User: A glutamate on a strand of the target faces two arginines of the binder. The target is an RNA-binding protein, or one domain of it, from unclassified Elusimicrobiota, and the binder is a nanobody, numbered sequentially.

Target: MAITPGSDVIEFLKKKLGLDEKIMVLPAVWEKVLGPLAAGAEITGIKSGQLLVDVVSSAHFQEITLRRREIINKINQHFGRERVVRDIKIRIKQTEA

Starting binder: QVQLVESGGGLVRPGGSLRLSCAASGSISSLNSLGWYRQAPGKQRELVARILSSGYAYYADSVKGRFTISRDNAKNAVYLQMNSLKPEDTAVYYCNAYAFILILYRYWGQGTQVTVSS

Advisor: That glutamate is the target's Glu42. Every structure and effect here is predicted, with no binding measurements behind it.

User: The binder's CDR3 Tyr98 lies against Glu42 and hydrogen-bonds to the target's Ile43 backbone. Does Y98W enhance affinity?

Advisor: No, predicted affinity is greatly diminished. No reliable pose emerges, perhaps because tryptophan is too bulky here.

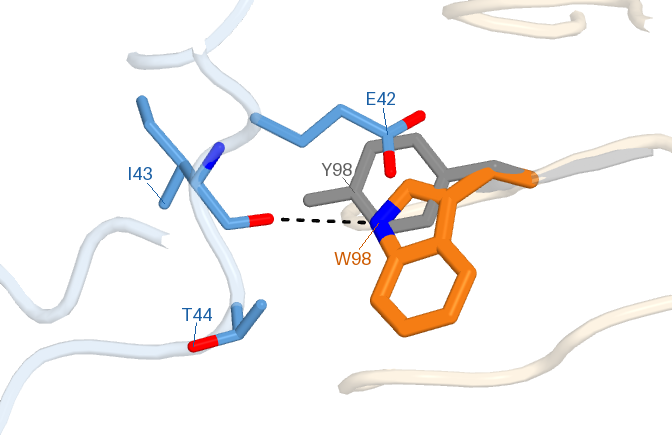
Y98W near Glu42 and Ile43, with the old side chain gray, the new one orange and target residues blue. Throughout, dashed lines are the polar contacts of just the one model drawn; the discussion ignores those that don't recur across predictions.

User: CDR2's Tyr56 rests on the target's Gly35 and Pro36. What happens with Y56W?

Advisor: Predicted binding stays level. Tryptophan covers the same residues, so the larger ring seems to add little.

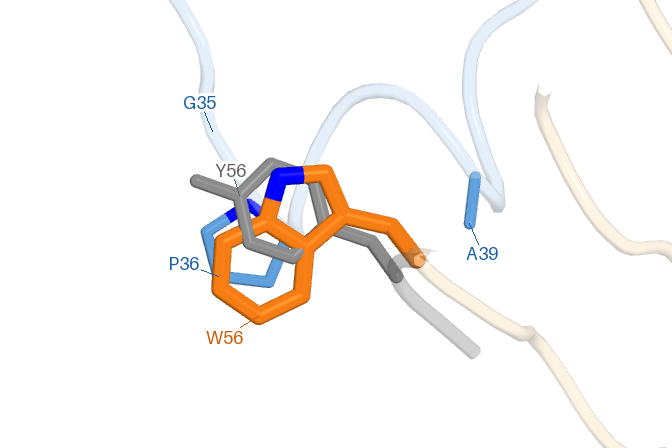
Y56W near Gly35 and Pro36.

User: CDR2's Tyr58 contacts the target's Ala39, Val56 and His60. Is Y58L a stronger binder or a weaker one?

Advisor: A much weaker one, as modelled, with no dependable pose. Leucine may be too short to span this patch.

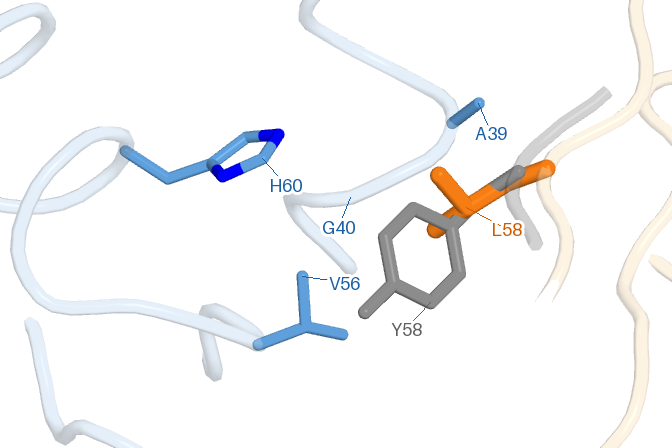
Y58L near Ala39, Val56 and His60.

User: Would Y58Q, replacing that same ring, lose grip?

Advisor: Yes, its predicted grip loosens sharply, and its placement is uncertain. Both replacements suggest the patch prefers a broad aromatic face.

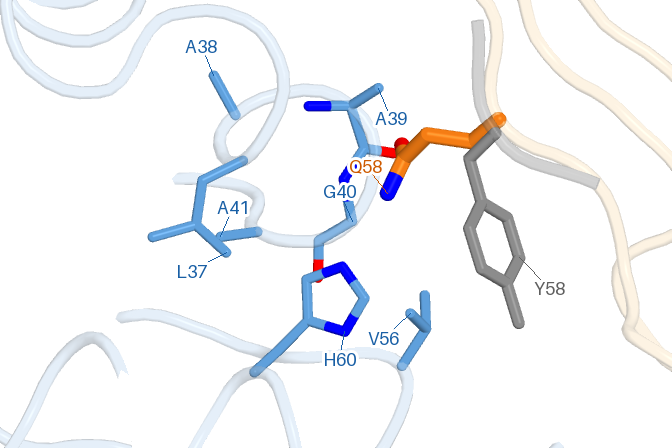
Y58Q laid onto the parent's pose, near Ala39, Val56 and His60.

User: CDR2's Ser54 hydrogen-bonds to the target's Glu31. Would S54D bind weaker or stronger?

Advisor: Far weaker, the predictions suggest, with no convincing pose. Aspartate probably repels the glutamate.

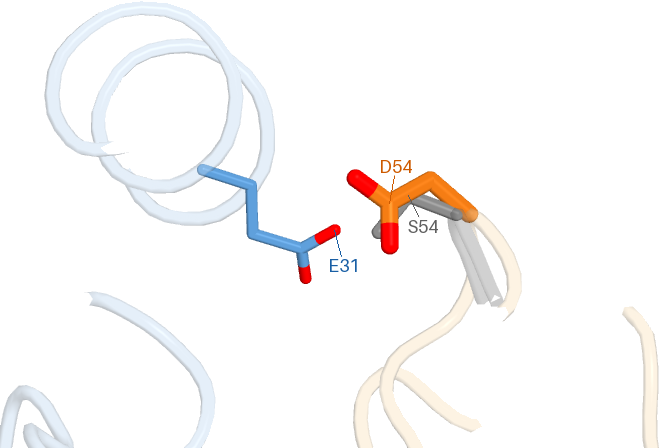
S54D laid onto the parent's pose, near Glu31.

User: CDR2's Leu52 touches the target's Glu31, Ala38 and Ala39. Does L52I+S54N+Y56R, which also replaces the Glu31 and Pro36 partners just discussed, enhance affinity?

Advisor: No, predicted affinity falls steeply. The complex is unresolved, and no single change can be blamed.

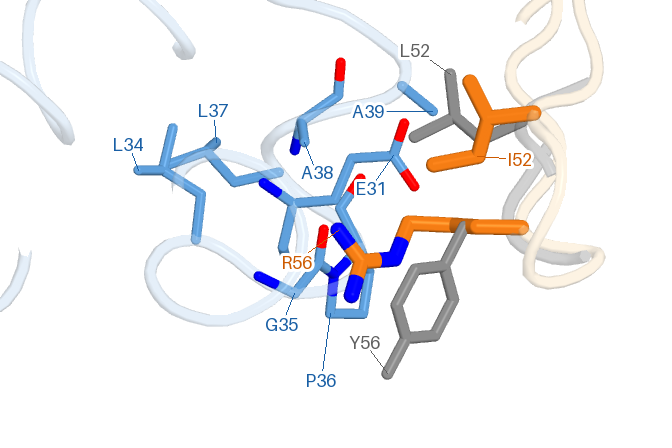
L52I+Y56R laid onto the parent's pose, near Glu31, Pro36 and Ala39.

User: CDR2's Ser53 only grazes Glu31. What happens with S53R?

Advisor: Predicted binding improves, and S53R joins the parent sequence. Arginine also just brushes Glu31, so the contacts don't explain the gain.

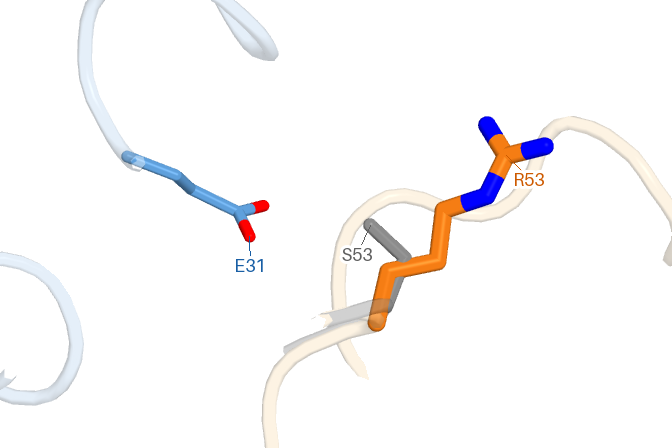
S53R near Glu31.

User: Y98F removes the hydroxyl from the tyrosine bonded to Ile43. Stronger or weaker?

Advisor: Neither; it is predicted to bind equivalently. Phenylalanine leans on Glu42 without that bond, which appears dispensable. The binder's Leu104 takes over from its Phe100 against the target's Thr44.

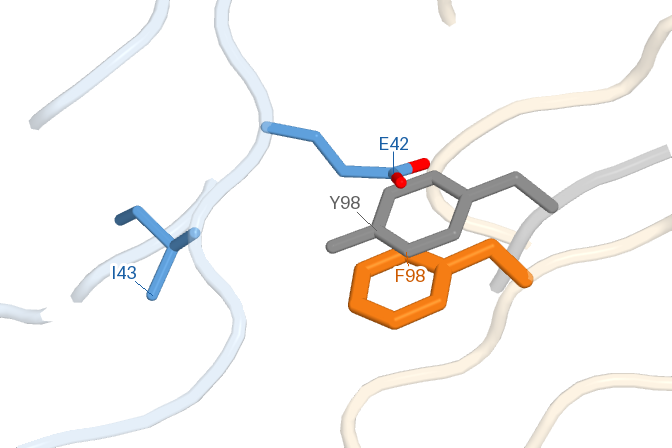
Y98F near Glu42 and Ile43.

User: CDR3's Arg106 forms a salt bridge with Glu42. Would R106K lose grip?

Advisor: Yes, the modelled grip loosens greatly, leaving no trustworthy pose. Lysine keeps the charge, so arginine's reach or forked tip probably matters.

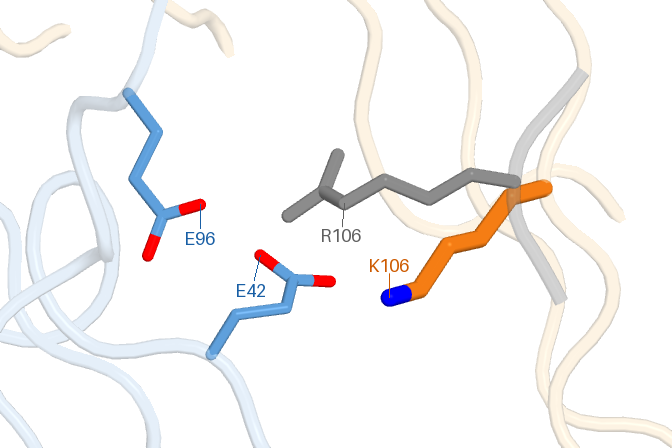
R106K near Glu42 and Glu96.

User: CDR2's Arg50 bonds to Glu42 and the Ala39 backbone, Tyr58 covers Ala39, and CDR3's Leu102 touches the target's Leu19. Would R50S+Y58E+L102I bind weaker or stronger?

Advisor: Much weaker, by prediction, with no settled pose. Losing a salt bridge and an aromatic ring could both contribute.

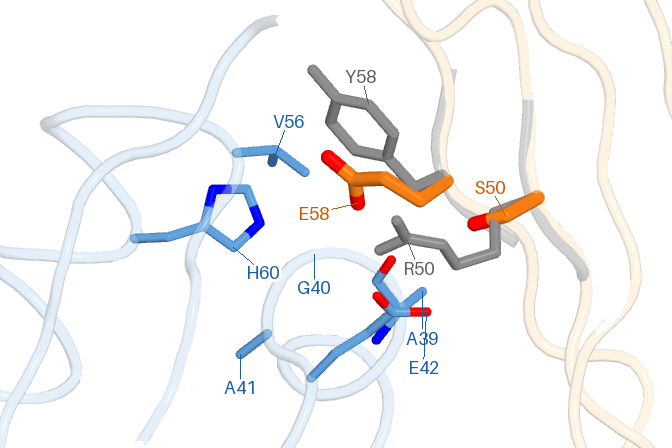
R50S+Y58E laid onto the parent's pose, near Ala39, Glu42 and Val56.

User: Does L52Y, replacing the leucine against Glu31, Ala38 and Ala39, enhance affinity?

Advisor: No, computed affinity is heavily diminished. No credible pose appears; the ring probably crowds the target's helices.

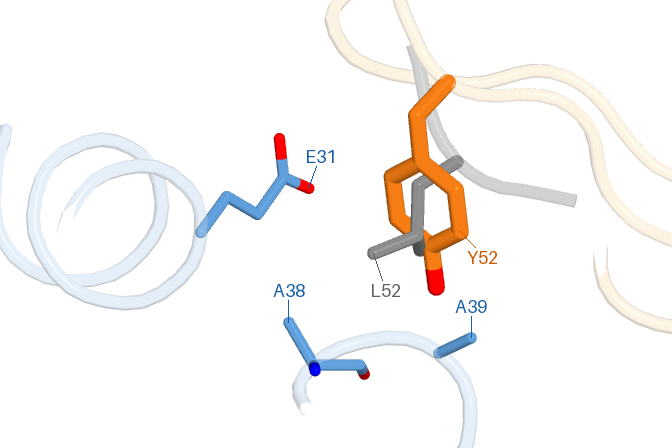
L52Y near Glu31, Ala38 and Ala39.

User: What happens when Y98E replaces the tyrosine bonded to Ile43?

Advisor: Predicted binding deteriorates badly. The new glutamate sits near Glu42, and repulsion plausibly drives the accompanying shift in pose. The binder's Ser33 loses a hydrogen bond to Glu42, and its Arg45 loses a backbone bond to the target's Glu96.

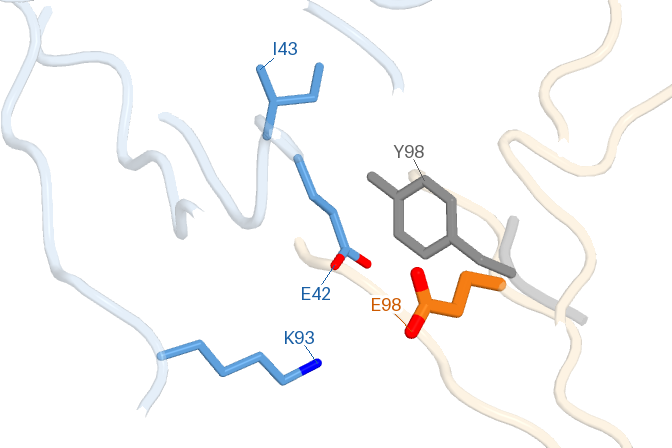
Y98E near Glu42, Ile43 and Lys93.

User: L52V shortens the leucine on Glu31, Ala38 and Ala39. A stronger binder or a weaker one?

Advisor: A much stronger one, as predicted, so L52V is carried forward. Valine keeps Glu31 and Ala39 but gives up Ala38. Its smaller size may let the loop seat more comfortably.

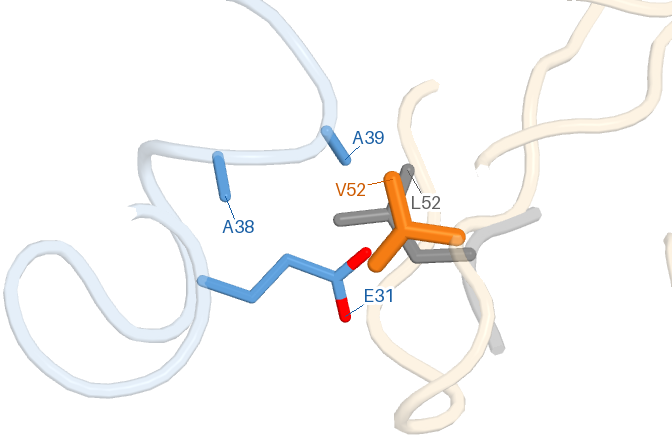
L52V near Glu31, Ala38 and Ala39.

User: CDR2's Ala57 skims Ala39, Tyr98 contacts Glu42 and Ile43, and Leu102 now meets the target's Asp20, Ile23 and Met24. Would A57T+Y98T+L102Y lose grip?

Advisor: No, its predicted grip tightens, and it becomes the parent sequence. Both threonines make only glancing contact. Tyr102 lies on Ile23, hydrogen-bonds to Asp20 and pairs backbones with the target's Ile46, while Leu104 pairs with Thr44. That strand pairing may help, though no change can be credited alone.

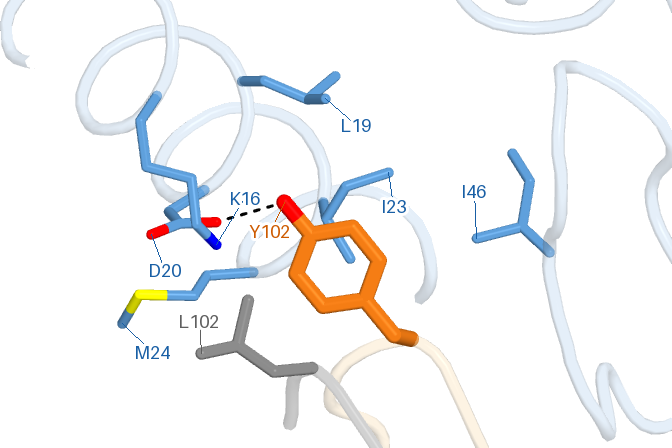
L102Y near Asp20, Ile23 and Ile46.

User: CDR1's Ser30 has no lasting target contact. Would S30N bind weaker or stronger?

Advisor: Probably neither; the predictions are roughly equal. Asparagine finds no steady partner either.

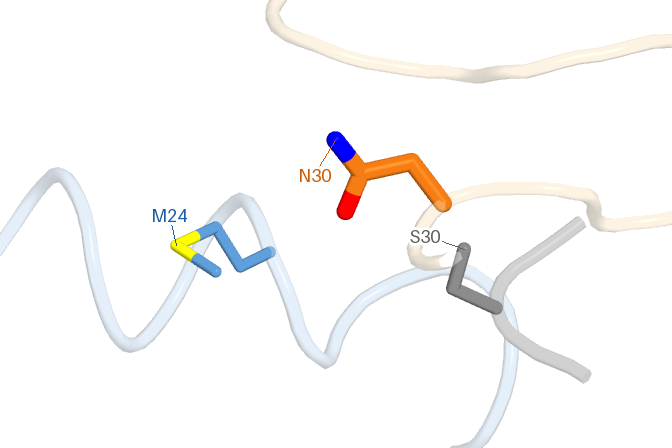
S30N near Met24.

User: Tyr56 covers Gly35 and Pro36, while Thr57 and Thr98 graze Ala39 and Glu42 respectively. Does Y56F+T57N+T98V enhance affinity?

Advisor: No, predicted affinity is diminished. The new residues keep those contacts, but Tyr102 loses its bonds to Asp20 and Ile46. The cost may be indirect, and its source is unclear.

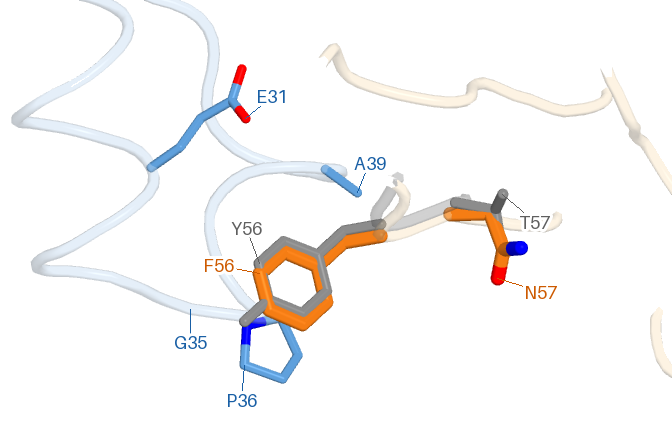
Y56F+T57N near Gly35, Pro36 and Ala39.

User: Arg50 holds Glu42 and Ala39, Tyr102 holds Asp20, Ile23 and Ile46, and Arg106 bridges Glu42 and Glu96. What happens with R50K+Y102T+R106N?

Advisor: Predicted binding deteriorates. Lys50 keeps only the Glu42 salt bridge, Thr102 keeps only Ile23, and Asn106 disengages. New hydrogen bonds from the binder's Asn32 and Thr98 to Glu42 apparently fail to compensate.

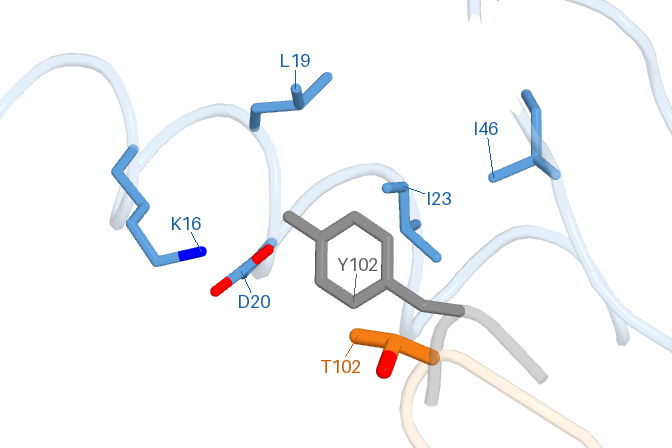
Y102T near Asp20, Ile23 and Ile46.

User: Y102K alone replaces the ring on Asp20 and Ile23. Stronger or weaker?

Advisor: Neither, by prediction. Lysine keeps the Ile46 backbone bond and forms a salt bridge with Asp20, but leaves Ile23 and approaches the target's positive Lys16. These effects may cancel.

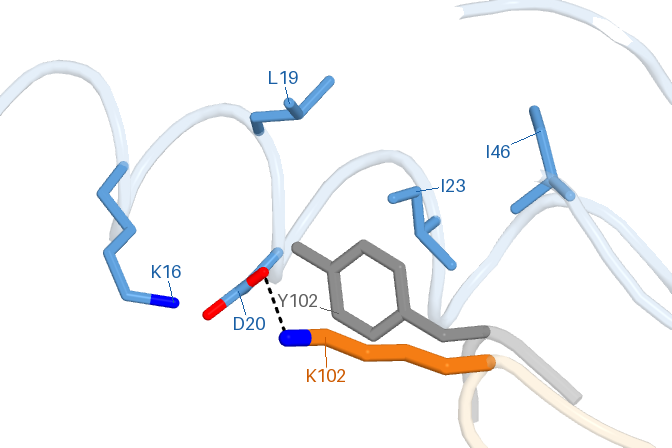
Y102K near Lys16, Asp20 and Ile46.

User: Arg53 now makes a backbone hydrogen bond to Glu31. Would R53L lose grip?

Advisor: No, its predicted grip stays the same. Leucine keeps that bond and rests on the target's Ala28 and Glu31, so positive charge seems unnecessary here.

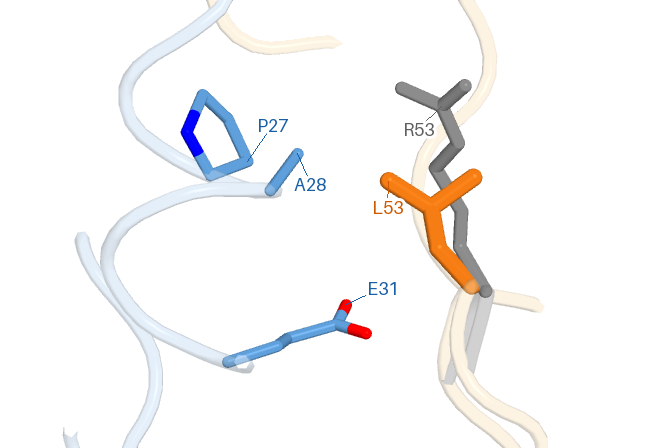
R53L near Ala28 and Glu31.

User: Which design comes out best overall?

Advisor: The one carrying L52V+S53R+A57T+Y98T+L102Y, predicted to bind far better than the start, with a confidently modelled interface.

Its sequence: QVQLVESGGGLVRPGGSLRLSCAASGSISSLNSLGWYRQAPGKQRELVARIVRSGYTYYADSVKGRFTISRDNAKNAVYLQMNSLKPEDTAVYYCNATAFIYILYRYWGQGTQVTVSS

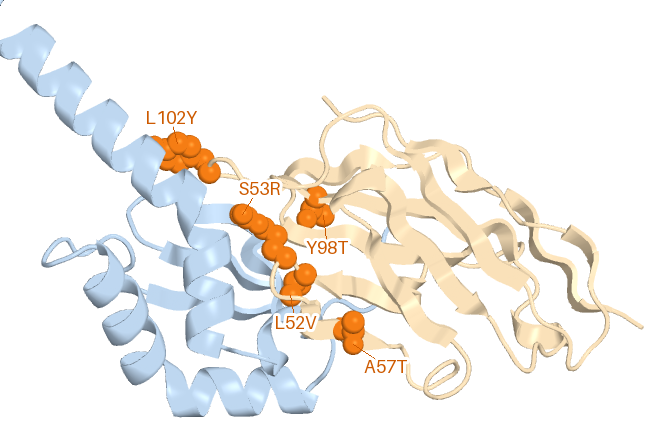
The final complex, with the target pale blue, the binder pale orange and changed side chains as orange spheres.

User: What does this target want from a binder?

Advisor: The predictions favor arginines at binder positions 50 and 106 around Glu42, although only 106 is changed alone. Against the target's helical surface, they favor a small valine at 52, serine at 54 for Glu31, an aromatic ring at 56 and tyrosine at 58. Arginine or leucine suits 53.

In CDR3, they favor tyrosine or lysine at 102 facing Asp20, with backbone pairing from 102 and 104 along the target's strand. Position 98 accommodates tyrosine, phenylalanine or, alongside other changes, threonine. Phe100 and the framework contacts with the target's Thr95 and Glu96 persist but go untested.

They argue against acidic residues at 54 or 98, tyrosine at 52, tryptophan at 98, lysine at 106 and giving up the ring at 58.